Side-chain swaps in a minibinder designed against the flavin reductase RutF

The target is RutF, an NADH-FMN oxidoreductase of the flavin reductase (DIM6/NTAB) family from Micromonosporaceae.

Target sequence: MVTTSTLGTDSFRTLLRRQAATVTVVTAPGSPPVGFTATSFTSVSLRPPLISFCLDRGSSSWPTLEQASHVGVHLLDERQQEIARTFATSGIDRFAAHTDWRLGPHGVPLLASPVAWLLCRVTDRVTAGDHAIVLAEPLDGQHDESRRPLLYHSGQYGAVAA

Starting minibinder, 67 residues: SDDFDLDFDPEFQFLMKQLTRLIVAIRQNNGGDFSELKAEVRELRRLFKEFLPEDSAMDKFIASLLS

Modelled complex:
């Protein structure tokens, strides 16, 4: 007899913790520019092409992101753990001289040496409690087939084994 | 620092991705039947109540999507 029972909360949460996530940095133009490390990046549609990410509205990046018309999304390389930590650290100048970046179109900061980057136009911002969900349309991008992604899994940065 | 625990929490990220699916579906498909997707979101609301305390801003937002 088939029942309609649902997977228990503890079992489901345990299974979800097994997911690895791609580590990204989202950047936005401003005076000063901002950026933050995110594991929430995902594609949401092909027609129209849309991506999403979310962030805490208490983040130091939010006041600038709230106003930005364009953003950069960088899929970090396996060797970029330090960049990921920098853009996740409060109270520092994330765009200091040791961060290798350039101004891209629309003033969007583009970080050097990622697996890929996307230049996106923000199409919507949804206030979801203490977080915002940002939807954006990719306009341009590049990738480097020789690079492998930085992953986040079980509280640790990691990489695909060689 | 690791003081952004929710932003790196895979369970919270799963919840946020499913909410994003619902939002996009509603906005792209006027007049569509969202009963199955709303049922999924109701289950998520129940399963992830630690992130969605009753009457929290996030819980109220989700309730507004389901109404």

All structures here are modelled, and every effect on binding is a prediction rather than a measurement.

Step 1 applies M16F, R27N and F61I to the starting binder, the first baseline. In the prediction, these swaps appear to compromise binding severely. Beforehand, M16 in helix 1 rests against target C54 and I133, R27 forms a salt bridge with target D124, and F61 in helix 3 covers target V126 and A128. The variant cannot be placed reliably on the target. Crowding, a lost charge pair and a lost ring could each contribute, and none of the swaps is kept.

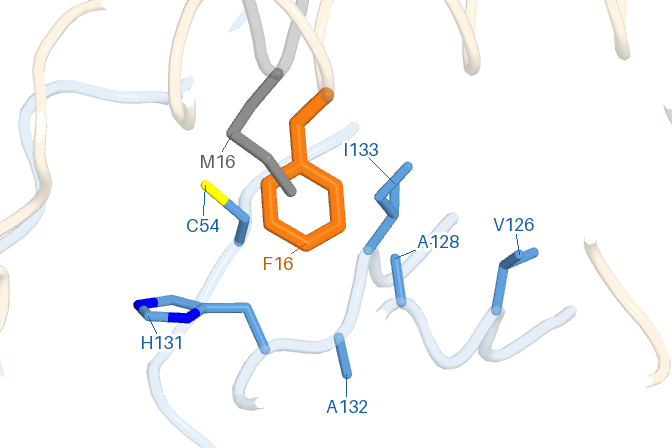
M16F, with the old side chain in gray, the new one in orange and target residues, including C54, H131 and I133, in blue. Each close-up shows one of several predicted models, with close polar atoms joined by dashes; the description keeps to bonds found in a majority of the models.

Step 2, the D7E, D55K and M58I variant, is a keeper, predicted to bind the target better. Loop residue 7 trades hydrogen bonds with target T39 and H131 for a faint touch on T39. Loop residue 55, previously without a steady partner, grazes target D130 and H131, while I58 in helix 3 skims target A128 through H131 where methionine leaned on A128. Binder L19 and F51 also gain contacts with target I133 and T9, respectively, though E50 loses its salt bridge to target R13. Replacing an acid with a base near target D130 plausibly helps, but no swap is tested alone. All three enter the baseline.

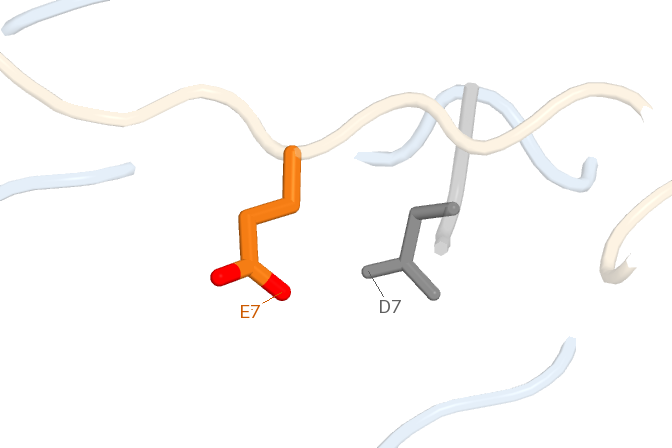
D7E, with the old binder laid onto the new pose and no target residue near enough to draw.

Step 3 combines L6H, F14M and I23F. The predicted verdict is a badly impaired binder. Loop residue L6 has no steady contact to lose, whereas in helix 1, F14 lies against target F12 and L16, and I23 against target V126. Disturbing these hydrophobic contacts is a possible cause, but the variant yields no trustworthy pose to check. The baseline stands.

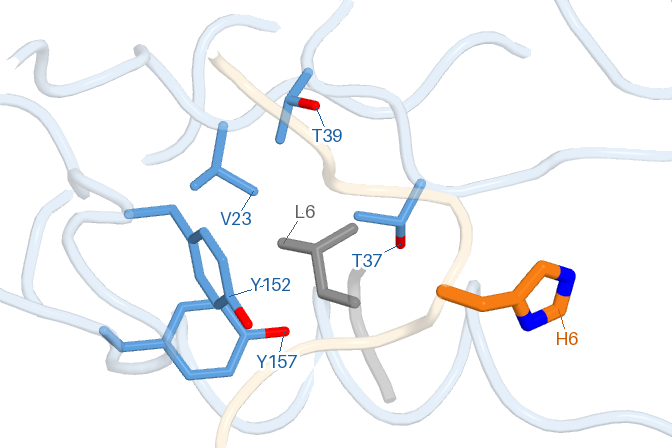
L6H, with the variant laid onto the earlier pose, near target T37, T39, Y152 and Y157.

In step 4, F61Q is expected to leave the binder far less able to bind the target. The phenylalanine spans target strand residues V126, T127 and A128; glutamine retains the latter two but loses V126. A polar amide is probably a poor substitute for a broad nonpolar ring on this surface, and F61 stays.

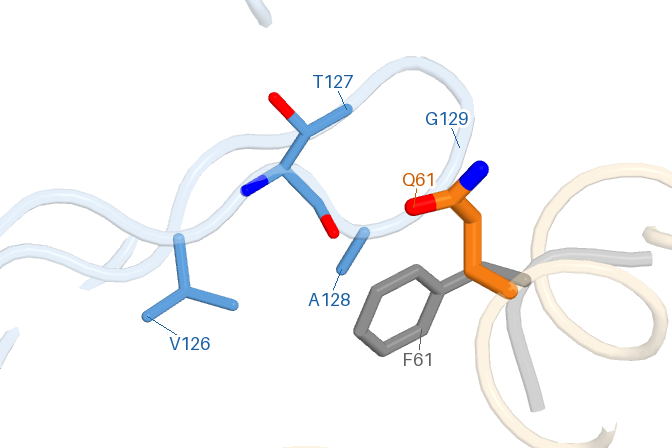
F61Q beside target V126, T127, A128 and G129.

In step 5, A57E is likely a wash for predicted binding. Alanine and glutamate both sit against target G129 from helix 3, and the added carboxylate finds no new partner. The swap is not carried forward.

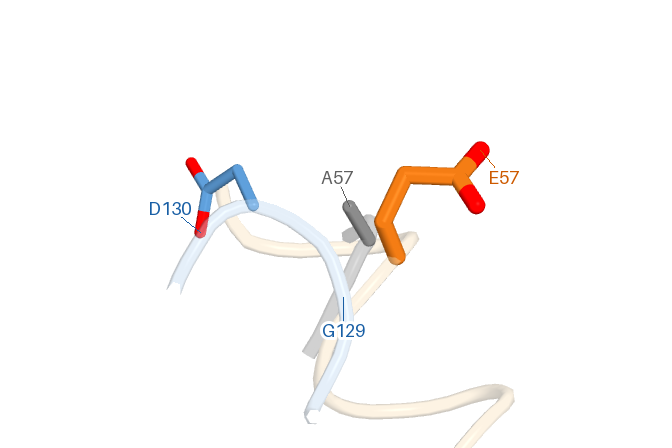
A57E beside target G129 and D130.

Step 6 tests L6V, which appears neutral in the prediction. Neither side chain at this loop position holds a steady contact with the target, so shortening it presumably costs little. The baseline keeps L6.

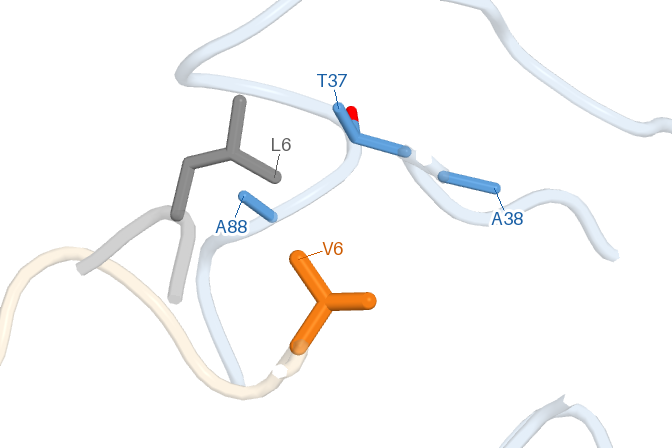
L6V, with the old binder laid onto the new pose, near target T37, A38 and A88.

Step 7, the D5L variant, brings no predicted gain and no loss. The loop aspartate only brushes target A88, and leucine makes no lasting contact, apparently finding nowhere to bury its nonpolar surface. The baseline is unchanged.

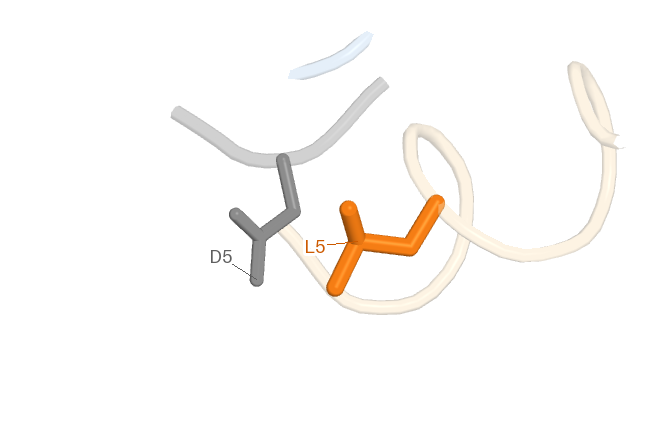
D5L, with the old binder laid onto the new pose and no target residue within drawing range.

Step 8 brings together F8V, E50N and F61K. The computed verdict is a severely impaired binder. In the baseline, loop residue F8 nestles against target A21, T39 and Y152, E50 in helix 2 hydrogen-bonds to target T9 close to the like-charged D10, and F61 covers target V126 through A128. No dependable pose emerges for the variant, which is dropped. Step 4 makes the loss of F61 a reasonable suspect, though the other swaps may add to the damage.

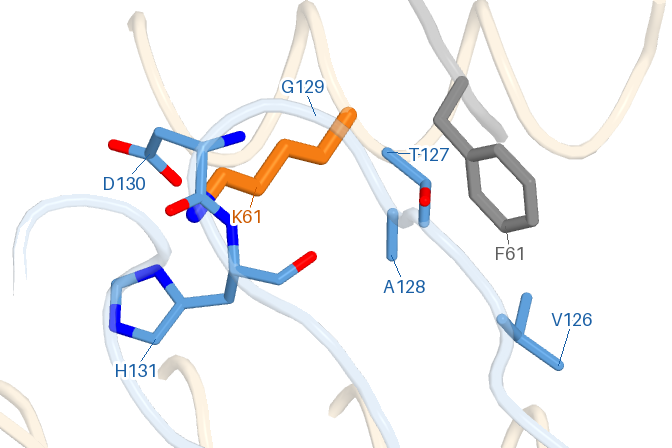
F61K, with the variant laid onto the earlier pose, beside target V126 through H131.

In step 9, F14E, R21H and R27H are predicted to leave the binder much less able to bind. They alter three helix 1 contacts: F14 with target F12 and L16, R21 lightly with target T42 and S43, and the R27 salt bridge to target D124. The new contacts are unknown because placement is uncertain, but an acid facing a hydrophobic patch and a mostly neutral histidine facing D124 both seem unfavorable. The swaps are discarded.

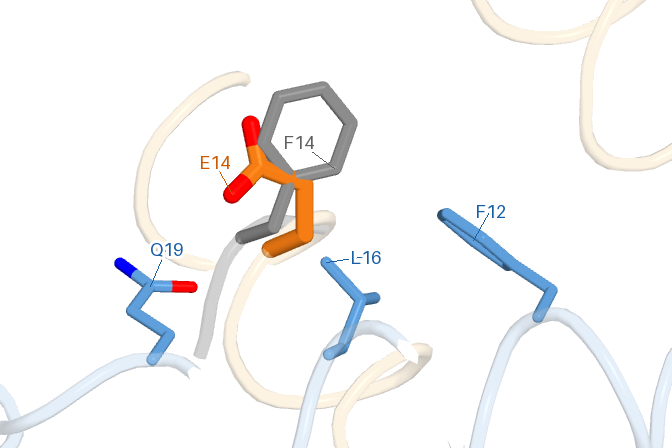
F14E near target F12, L16 and Q19.

In step 10, the combination of F14R, M16Q and F51H is likely a major setback for predicted binding. Binder F14 and helix 2 residue F51 share target F12, with F51 also reaching target T9 and R13, while M16 meets target C54 and I133. All three become more polar, and the model finds no convincing bound arrangement. Weakened hydrophobic packing is a natural explanation, although the blame cannot be divided. The baseline holds.

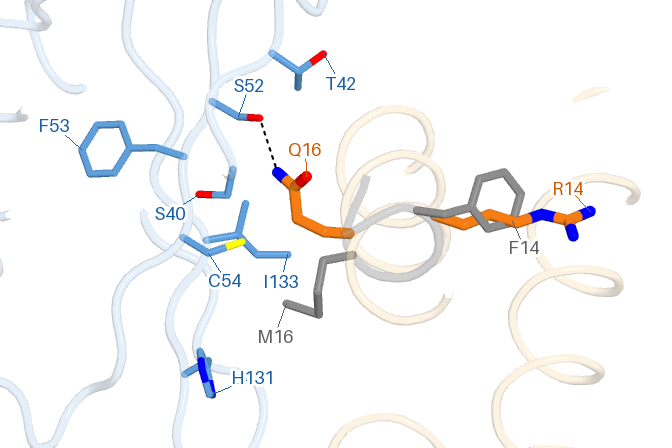
M16Q and F14R, shown with target S40, T42, C54 and I133.

Step 11 makes the swap T20A, which appears to boost modelled binding. The helix 1 threonine presses on target I133, whereas alanine only lightly meets target V44, S52 and I133. Hydrogen bonds appear elsewhere along the helix, from binder Q13 and K17 to the backbone of target S40 and T39, respectively, and from Q28 to target S45. The smaller side chain may let the helix seat more favorably. T20A joins the baseline.

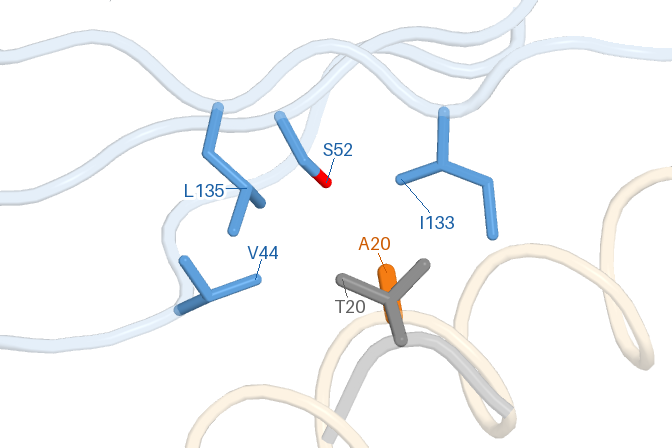
T20A among target V44, S52, I133 and L135.

Step 12, the D2E, Q13S and A57S variant, is one to keep, with better predicted binding. Loop residue 2 gives up faint contacts with target A88 and T89. Residue 13 shifts its hydrogen bond from the backbone of target S40 to that of T39, where binder K17 loses its own. S57 stays against target G129 and adds a hydrogen bond to the backbone of D130, and binder F8 gains target Y157. Short hydroxyl side chains may suit these target loops, although their separate effects are unresolved. All three swaps are carried forward.

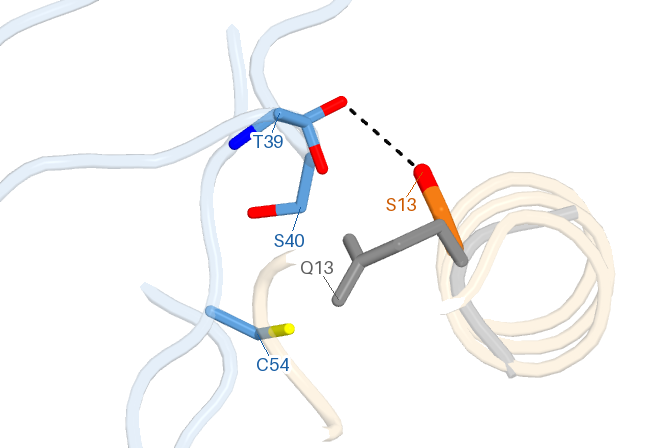
Q13S near target T39, S40 and C54.

Step 13 introduces K60R. The predicted verdict is an equivalent binder. This helix 3 swap conserves the positive charge, and neither residue engages the target steadily. K60 is retained.

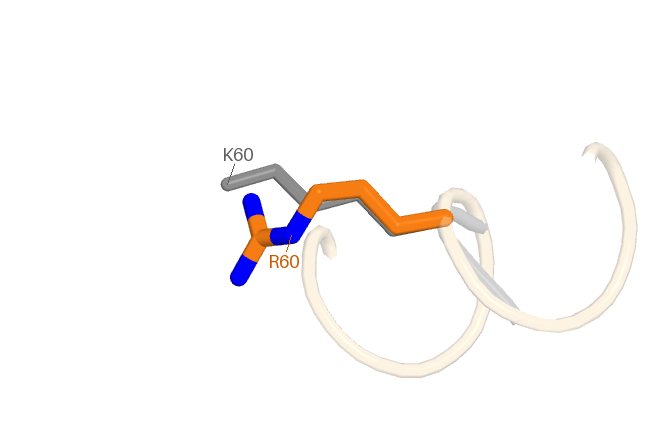
K60R, with no target residue close enough to show.

In step 14, I23V is expected to leave the binder about as able to bind as before. Valine reaches target V126 more tenuously than isoleucine does, while binder A20 settles against target I133, perhaps compensating. The baseline keeps I23.

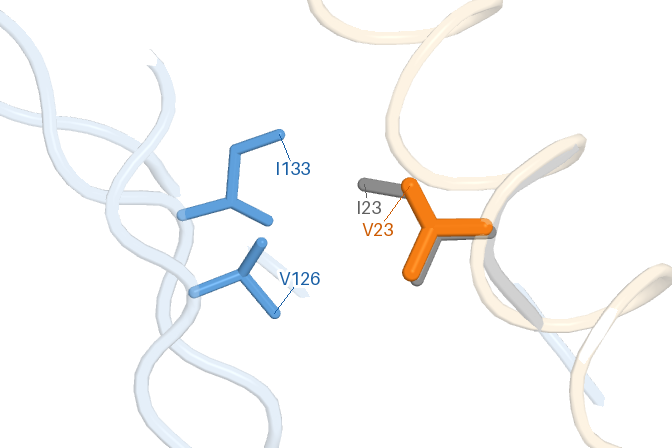
I23V beside target V126 and I133.

In step 15, the set R27M, E50D and F51M is likely a large setback for computed binding. M27 lies against target D124 and L135 but cannot form the salt bridge. E50 had rested on target T9, and F51 on target T9, F12, R13 and L16, with a backbone hydrogen bond to R13; both replacements merely graze R13. Binder L47 picks up several of these contacts, apparently without making up the difference. The lost ring and charge pair may both matter, and the swaps are dropped.

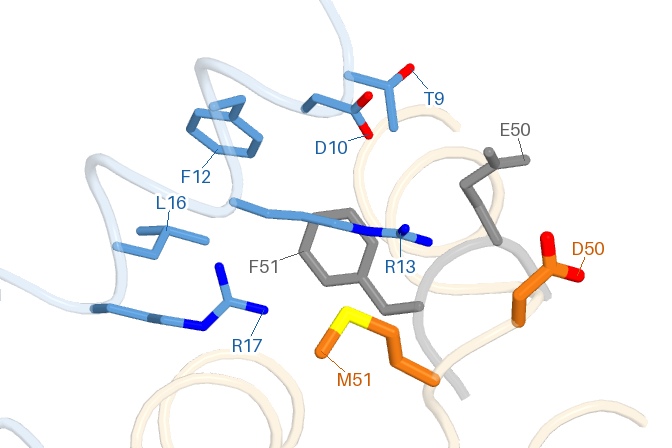
F51M and E50D beside target T9, D10, F12, R13 and L16.

Step 16 applies E7D, F8Y and S57P, which together appear to compromise predicted binding. Residue 7 exchanges its hold on target T37, A38 and T39 for a hydrogen bond to target H131. Y8 bonds to the backbone of target T37 but loses T39 and Y157. P57 remains against the target's G129 loop without serine's bond to the D130 backbone. The hydrogen bond from S13 to target T39 and the salt bridge from K55 to target D130 also vanish, suggesting a looser grip on both target loops. The baseline stands.

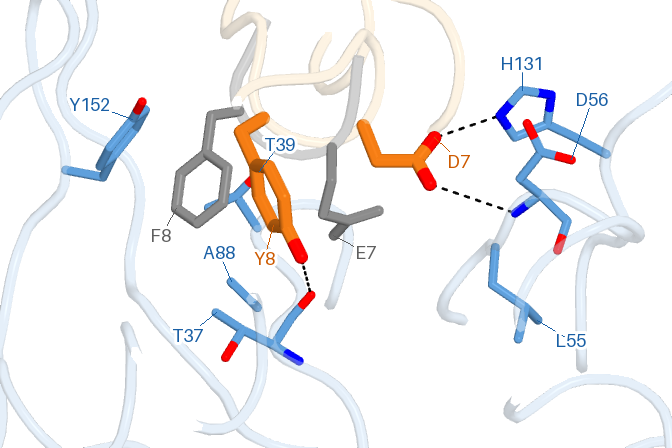
F8Y and E7D among target T37, T39, A88, H131 and Y152.

Step 17, the A20H variant, is one to drop, predicted to bind the target worse. Where alanine makes only light contact, histidine hydrogen-bonds to target S52 and presses against S52, F53, C54 and I133. However, binder E11 and R21 lose their packing with target R17 and V44, respectively. Taken with T20A, this suggests that bulk here disturbs the seating of helix 1 even when it adds local contacts.

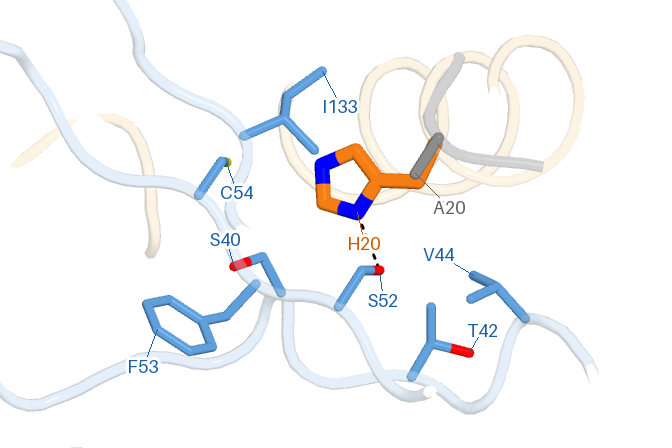
A20H among target V44, S52, F53, C54 and I133.

In step 18, F61S is likely a setback for predicted binding. Serine keeps target A128 and hydrogen-bonds to the backbone of G129, but loses V126 and T127. As with glutamine, uncovering the target strand probably explains the decline, and F61 is retained.

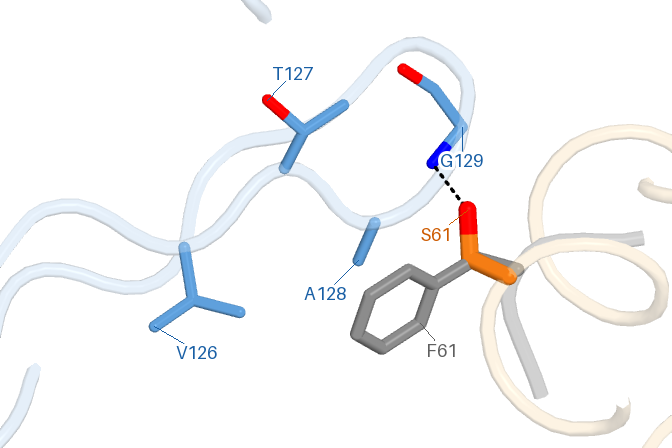
F61S beside target V126, T127, A128 and G129.

The best design is the baseline from step 12, carrying D2E, D7E, Q13S, T20A, D55K, A57S and M58I. It is predicted to bind far better than the starting design, and its interface is modelled with confidence.

Final sequence: SEDFDLEFDPEFSFLMKQLARLIVAIRQNNGGDFSELKAEVRELRRLFKEFLPEKSSIDKFIASLLS

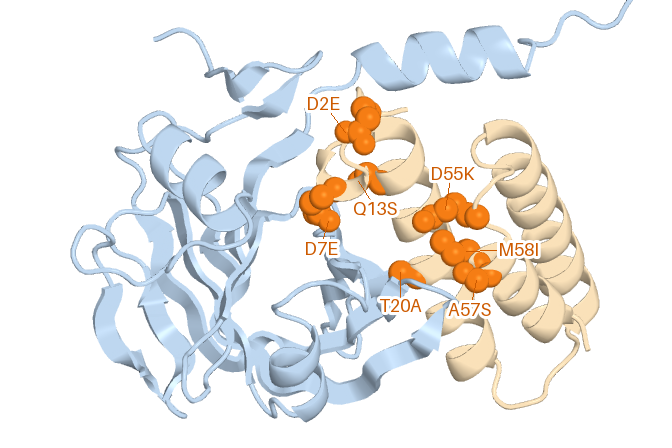
The whole final complex, with the target in pale blue, the binder in pale orange and side chains that differ from the start as orange spheres.

The predictions favor a binder that covers several nonpolar patches on RutF. The best-supported anchor is F61 over target V126 through A128, where both single polar swaps fare worse. Binder F14 and F51 at target F12 and L16, M16 at target C54 and I133, and F8 at target Y152 and Y157 also seem to need their large hydrophobic side chains, although that evidence comes only from combined swaps. Position 20 favors a small residue, with alanine preferred to threonine and histidine.

Around these anchors, the favored design places E7 and S13 at the backbone of target T39 and S57 at the backbone of target D130. It also pairs charges: E11 with target R13 and R17, R27 with target D124, and K55 with target D130. None of these polar contacts has its contribution isolated. The single swaps at binder positions 5, 6, 23, 57 and 60 make little predicted difference. The predictions argue against shrinking the aromatic anchors or making them polar, against adding bulk at position 20 and, less certainly, against giving up the arginine at position 27.